# Mutating a minibinder against ribosomal protein bL21

The target is the bacterial large ribosomal subunit protein bL21.

Target sequence: MYAIIKTGGKQYRVAEGDVITIEKLEAAAEESVTFDEVLTVVNDGDVKVGAPLVDGAKVTGKVLEHGKAKKILVFKYKAKSNYRRRQGHRQPFTKVRIESIQA

Starting minibinder: SAEEEAYEFAEGVLEYAGKYMDAGEYERARNLVLYLLDKARADGNYYLAFSLNKIFNHVEDEKAEHEHQ

Predicted structure:
Amino acid sequence: MYAIIKTGGKQYRVAEGDVITIEKLEAAAEESVTFDEVLTVVNDGDVKVGAPLVDGAKVTGKVLEHGKAKKILVFKYKAKSNYRRRQGHRQPFTKVRIESIQA
Amino acid sequence: SAEEEAYEFAEGVLEYAGKYMDAGEYERARNLVLYLLDKARADGNYYLAFSLNKIFNHVEDEKAEHEHQ
Repeated sequence: MYAIIKTGGKQYRVAEGDVITIEKLEAAAEESVTFDEVLTVVNDGDVKVGAPLVDGAKVTGKVLEHGKAKKILVFKYKAKSNYRRRQGHRQPFTKVRIESIQA
Repeated sequence: SAEEEAYEFAEGVLEYAGKYMDAGEYERARNLVLYLLDKARADGNYYLAFSLNKIFNHVEDEKAEHEHQ
């Protein structure tokens, strides 16, 4: 079983037990967090697609730590997929363990 | 460094996903990125996972725009 969640304006595919890196949350390490914006839940052959959210679905997680990483640049609305390696500012992220998916 | 290596690997992934999308093969781009994202998470490579999830969102955005044309 997995879900697609939205947090911090970004989507993440998550399964129970996954450790994911997401847009930084304010919660401290060891705090529990709930992701209420669940866009899709896939459970074996059963697919629930939200309109826009799957009603009654929740994903819970535990904040493990915060970190920073270089921001990869993606080009949108450009004529070609040309990009250059760039020394950009590091972006904060939060590492979260997915504890449960309730759908 | 591990962070620089992850960033450079992710830039390569973005290029390959971009080639798939330029060819109209959005599901292939999505599957490539998700496969590598699962592997990065399993390996504990969180620098790479962070970058790959940004690429995943880019592919999802491009796929959604194509489906609305």

All structures and effects on binding described here are computational predictions, not measurements.

## 1. L14G

The L14G mutation is predicted to be deleterious. In the binder's first helix, L14 rests against V74 in a target loop. Glycine keeps no steady contact there, and the binder also loses the contacts from E11 to target I72 and from Y46 to target T21. Glycine offers no hydrophobic side chain and tends to loosen helices, so both effects may contribute. The starting sequence remains the working design.

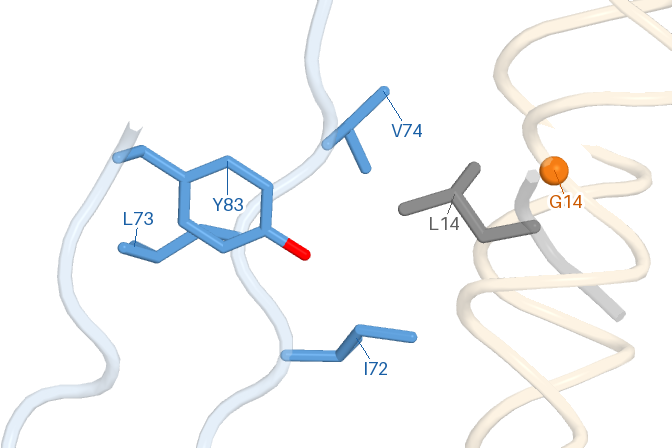
L14G near target I72, L73, V74 and Y83, with the old side chain in gray, the new one in orange and target residues in blue. These views use one predicted model apiece and draw its polar contacts as dashes; the text follows the consensus of the predictions, so the two can differ.

## 2. F56W

Swapping F56 for tryptophan in the third helix is expected to enhance affinity. Phenylalanine touches only target Q11, whereas tryptophan extends across I4, Q11, Y12 and R13. The larger ring probably buries more of these target strands, outweighing the loss of binder R41's salt bridge to target D18 and binder N57's contact with target K10. F56W becomes the working design.

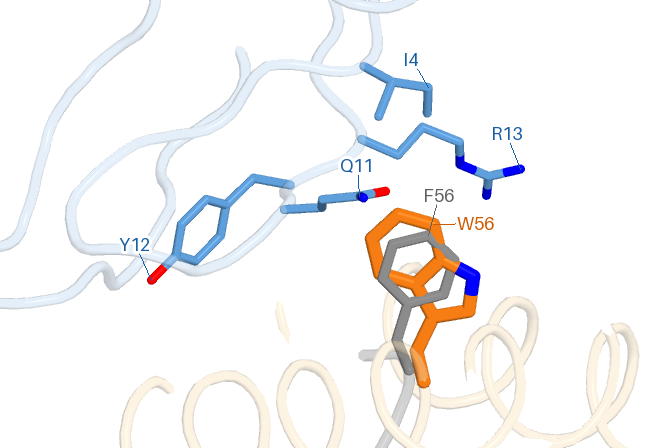
F56W beside target I4, Q11, Y12 and R13.

## 3. L14W

With L14W, the mutant ranks worse than the working design. Leucine now meets target V74 and Y77, and tryptophan keeps V74 while trading Y77 for F75. That exchange does not obviously explain the decline, but with glycine also faring worse, a medium-sized side chain seems to fit this loop best. L14 stays.

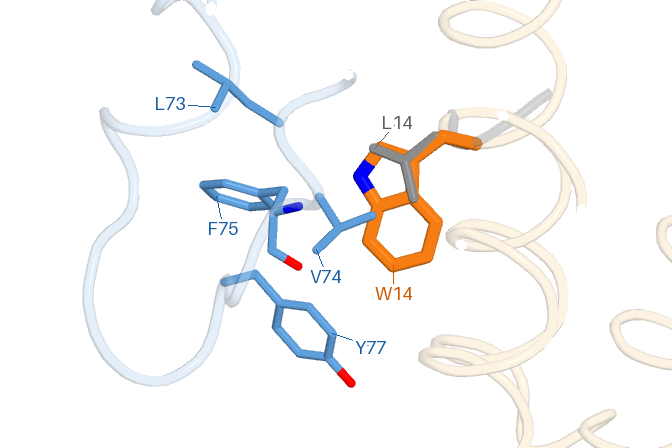
L14W with target L73, V74, F75 and Y77.

## 4. L34K

L34K is predicted to destabilize the complex severely. The original leucine, in the second helix, lies against target R13. The mutant cannot be placed on the target with confidence, so its contacts are unknown. Plausibly, lysine both gives up a nonpolar surface and brings a positive charge next to the arginine. The mutation is dropped.

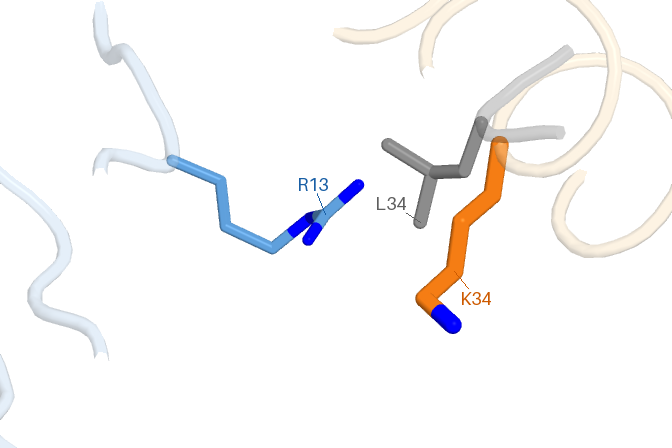
L34K next to target R13.

## 5. D22T

The prediction for D22T is neutral. In the first helix, D22 only grazes target Y77, and threonine makes no lasting contact. Binder W56 also slips away from target R13, with little apparent cost. Position 22 seems peripheral, and the working design is unchanged.

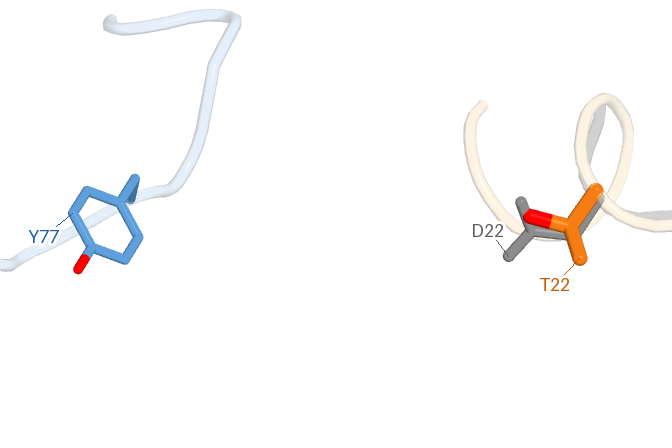
D22T near target Y77.

## 6. N57D

Changing N57 to aspartate is expected to reduce affinity sharply. This third-helix asparagine sits against target Q11 and hydrogen-bonds to its backbone. No reliable binding arrangement emerges for the mutant. Aspartate has nearly the same shape but lacks the amide that donates a hydrogen bond, which may be what the target backbone needs. N57 is retained.

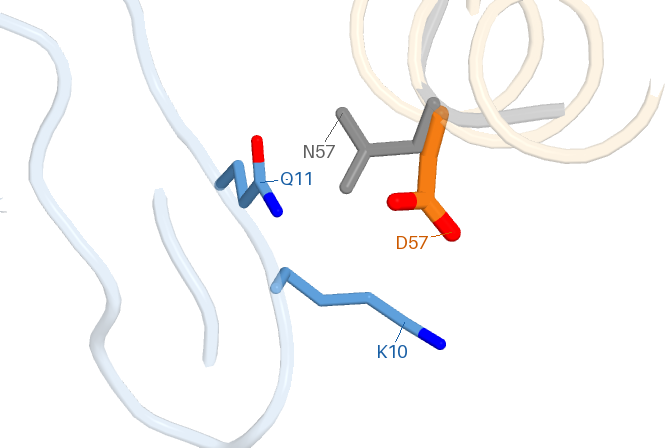
N57D laid onto the earlier design's pose, beside target K10 and Q11.

## 7. Y46L

Y46L is predicted to be deleterious. Near the start of the third helix, tyrosine spans target V19, T21 and K95. Leucine still reaches V19 and K95 but misses T21, and binder W56 loses touch with target R13. A broad ring probably covers this strand surface better than a shorter, branched side chain, so Y46 stays.

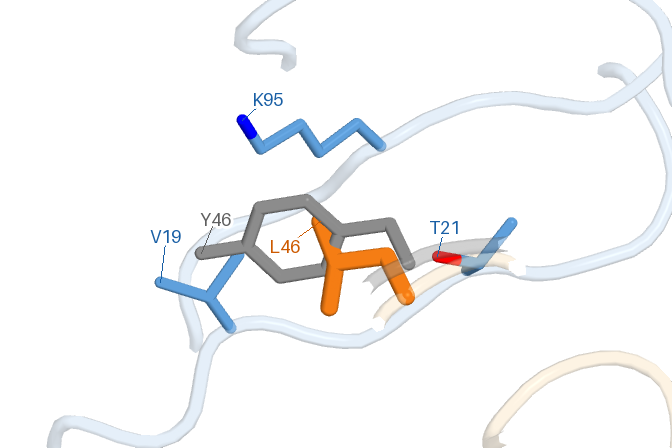
Y46L against target V19, T21 and K95.

## 8. E15Q

The E15Q mutant ranks about level with the working design. Glutamate in the first helix brushes target Y77, and glutamine brushes K76 instead. Neither contact is substantial, which may be why removing the charge matters so little. The contact between binder W56 and target R13 again disappears without a clear penalty. E15Q is not carried forward.

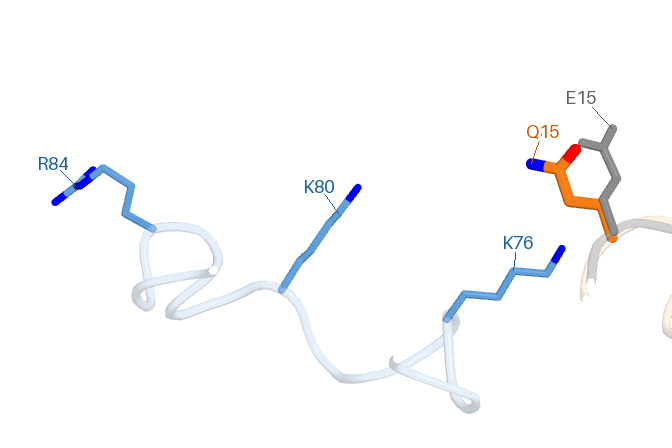
E15Q with target K76, K80 and R84.

## 9. Y7I

Y7I is predicted to be neutral. In the first helix, both tyrosine and isoleucine lean on target K70 and I72, suggesting that nonpolar bulk is enough and a ring is optional. The mutant also tolerates losing binder K54's salt bridge to target E23 and binder W56's contact with target R13. With no gain, the working design keeps Y7.

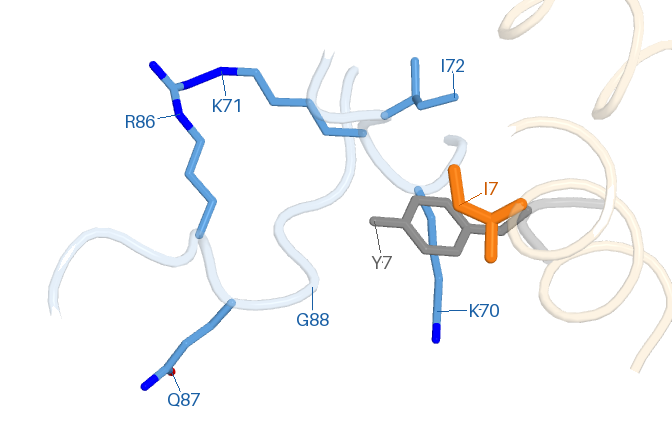
Y7I beside target K70, K71, I72, R86, Q87 and G88.

## 10. A10G

A10G is predicted to be strongly deleterious. Alanine only skims target I72, and glycine skims L73, but the first helix's other contacts shift. Binder Y7 leaves target K70 and picks up K71 and L73, while binder E11 also gains L73. The salt bridge from binder E3 to target R90 is lost, as is binder S51's contact with target I72. Alanine may matter mainly by keeping the helix firm and correctly seated, and it stays.

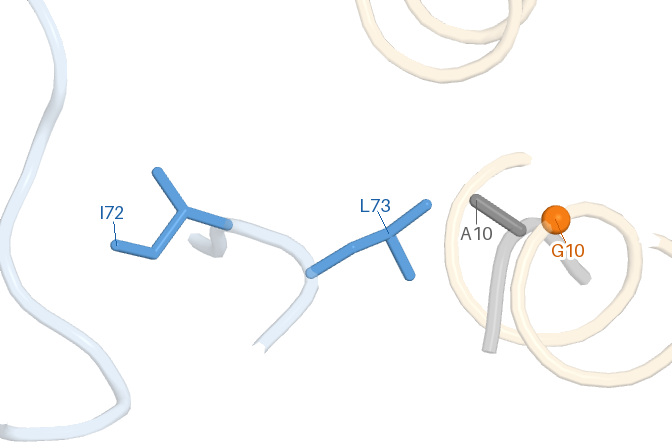
A10G near target I72 and L73.

## 11. A49L

Putting leucine in place of A49 ranks much worse. This third-helix alanine makes only glancing contact with target T21, and the mutant's position on the target is too uncertain to interpret. There may be no room for a larger side chain, either at the interface or within the binder. The mutation is discarded.

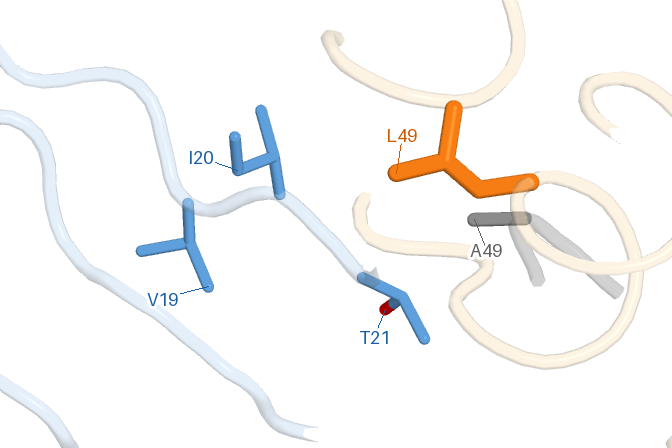
A49L with target V19, I20 and T21.

## 12. L34P

L34P is expected to reduce affinity greatly. Where leucine lies against target R13, proline hardly reaches it, and regaining the salt bridge from binder R41 to target D18 does not compensate. Proline probably distorts the second helix as well. Together with L34K, this argues for a nonpolar, helix-friendly residue, and L34 remains.

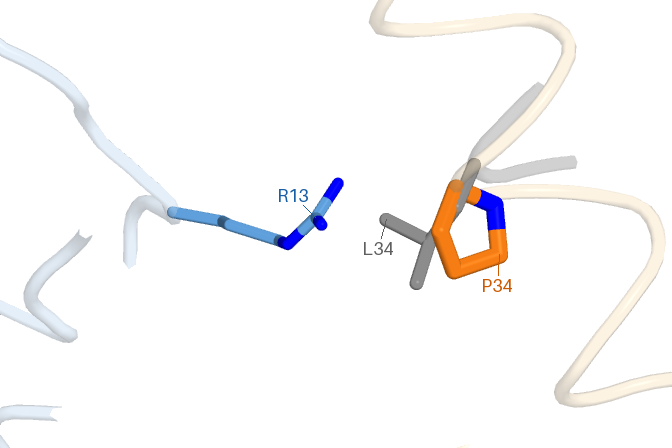
L34P beside target R13.

## 13. F50Y

The F50Y mutation is predicted to destabilize the complex. In the third helix, F50 nestles among target T21, A69, Q91 and F93, with a backbone hydrogen bond to T21. Tyrosine preserves all of this and adds a hydrogen bond to target E23. However, binder S51 loses target I72, and binder K54 loses a hydrogen bond to target Q91. Accommodating the hydroxyl may cost more than its new bond returns, so F50 is kept.

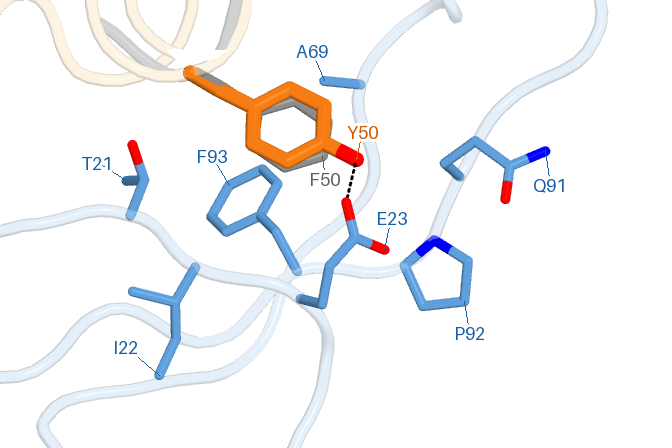
F50Y among target T21, I22, E23, A69, Q91, P92 and F93.

## 14. Y46M

With Y46M, the predicted effect is strongly deleterious. Of the tyrosine's target partners, methionine keeps K95 but gives up V19 and T21. It covers less than leucine did and suffers a larger decline, supporting the idea that this site rewards a broad side chain. The working design retains tyrosine.

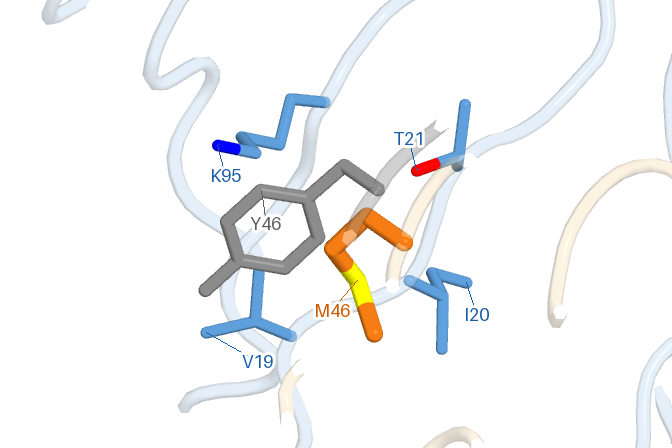
Y46M near target V19, I20, T21 and K95.

## 15. Y7E

Y7E ranks worse than the working design. Glutamate abandons the tyrosine's contacts with target K70 and I72 and only just reaches K71. Binder S51 and K54 both lose target I72, and K54's salt bridge to target E23 breaks. Since isoleucine was tolerated, the likely problem is lost nonpolar contact, which a negative charge near the lysines does not replace. Y7 stays.

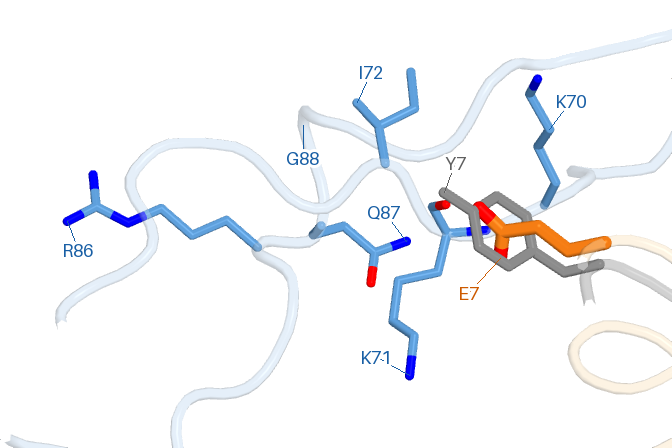
Y7E with target K70, K71, I72, R86, Q87 and G88.

## 16. K54E

Reversing a charge in the third helix with K54E is predicted to be beneficial. Lysine forms a salt bridge with target E23, hydrogen-bonds to Q91 and touches I72. Glutamate keeps the I72 contact and pairs with target K10 instead, although it also sits near the like-charged E23. The K10 pairing may be the more valuable one, consistent with Y7I losing the E23 bridge at little cost. K54E joins F56W in the working design.

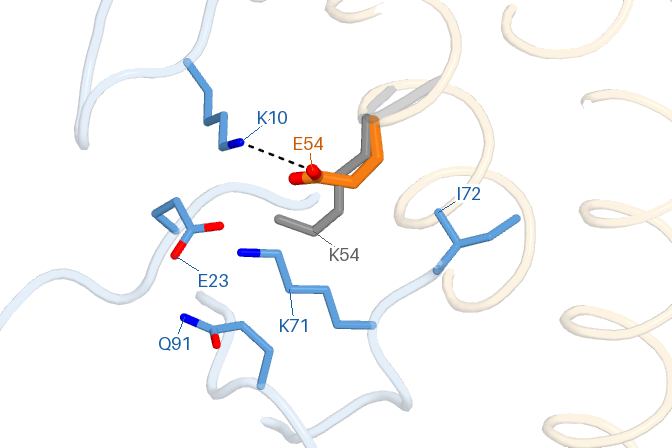
K54E among target K10, E23, K71, I72 and Q91.

## 17. A49V

A49V is predicted to destabilize the complex substantially. Like alanine, valine makes only marginal contact with target T21. Elsewhere, binder R41 leaves target I20 and regains its salt bridge to D18, but comes close to the positive R13. Binder E11 also loses target I72. As with leucine, extra bulk may disturb how the helix sits, and valine is a poorer helix former than alanine. The mutation is not kept.

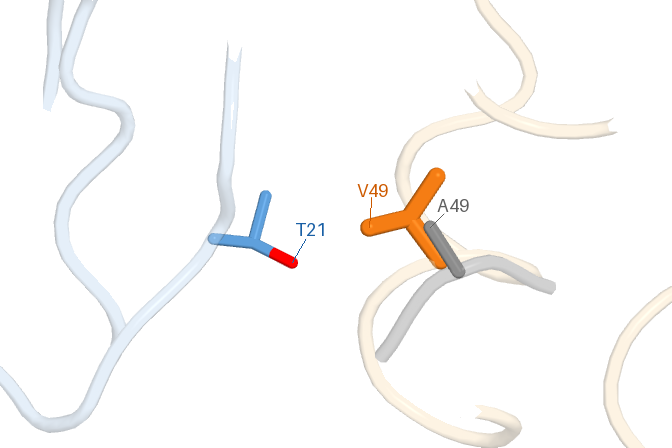
A49V next to target T21.

## The resulting design

The best design carries F56W and K54E. It ranks far better than the starting sequence, and its interface is predicted with confidence.

Final sequence: SAEEEAYEFAEGVLEYAGKYMDAGEYERARNLVLYLLDKARADGNYYLAFSLNEIWNHVEDEKAEHEHQ

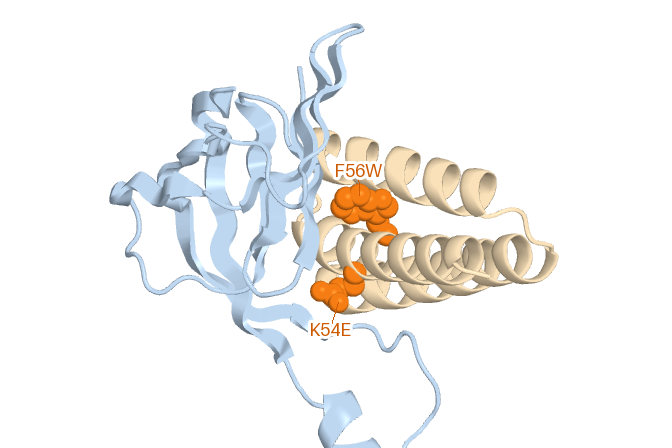
The final complex, with the target in pale blue, the binder in pale orange and the side chains changed from the start as orange spheres.

## What bL21 wants from a binder

The predictions favor a third helix that lays broad aromatic side chains over the target's strands. That means tyrosine at binder position 46 across target V19, T21 and K95, phenylalanine at 50 near target A69 and F93, and tryptophan at 56 along target Q11 to R13. They also favor a neutral amide at 57 for the backbone of target Q11, and glutamate at 54 to pair with target K10.

On the other helices, the preference is for nonpolar contact: tyrosine or isoleucine at 7 against target K70 and I72, leucine at 14 against target V74, and leucine at 34 against target R13. The modelled salt bridges from binder E3 to target R90 and from binder D38 to target R13 are present in the final design, though neither position was mutated. Positions 15 and 22 appear more forgiving.

The predictions disfavor glycine at 10 or 14, tryptophan at 14, lysine or proline at 34, negative charge at 7 or 57, leucine or methionine at 46, and an added hydroxyl at 50. They favor leaving the alanines at 10 and 49 in place, as both hardly contact the target yet every replacement tried there ranks far worse.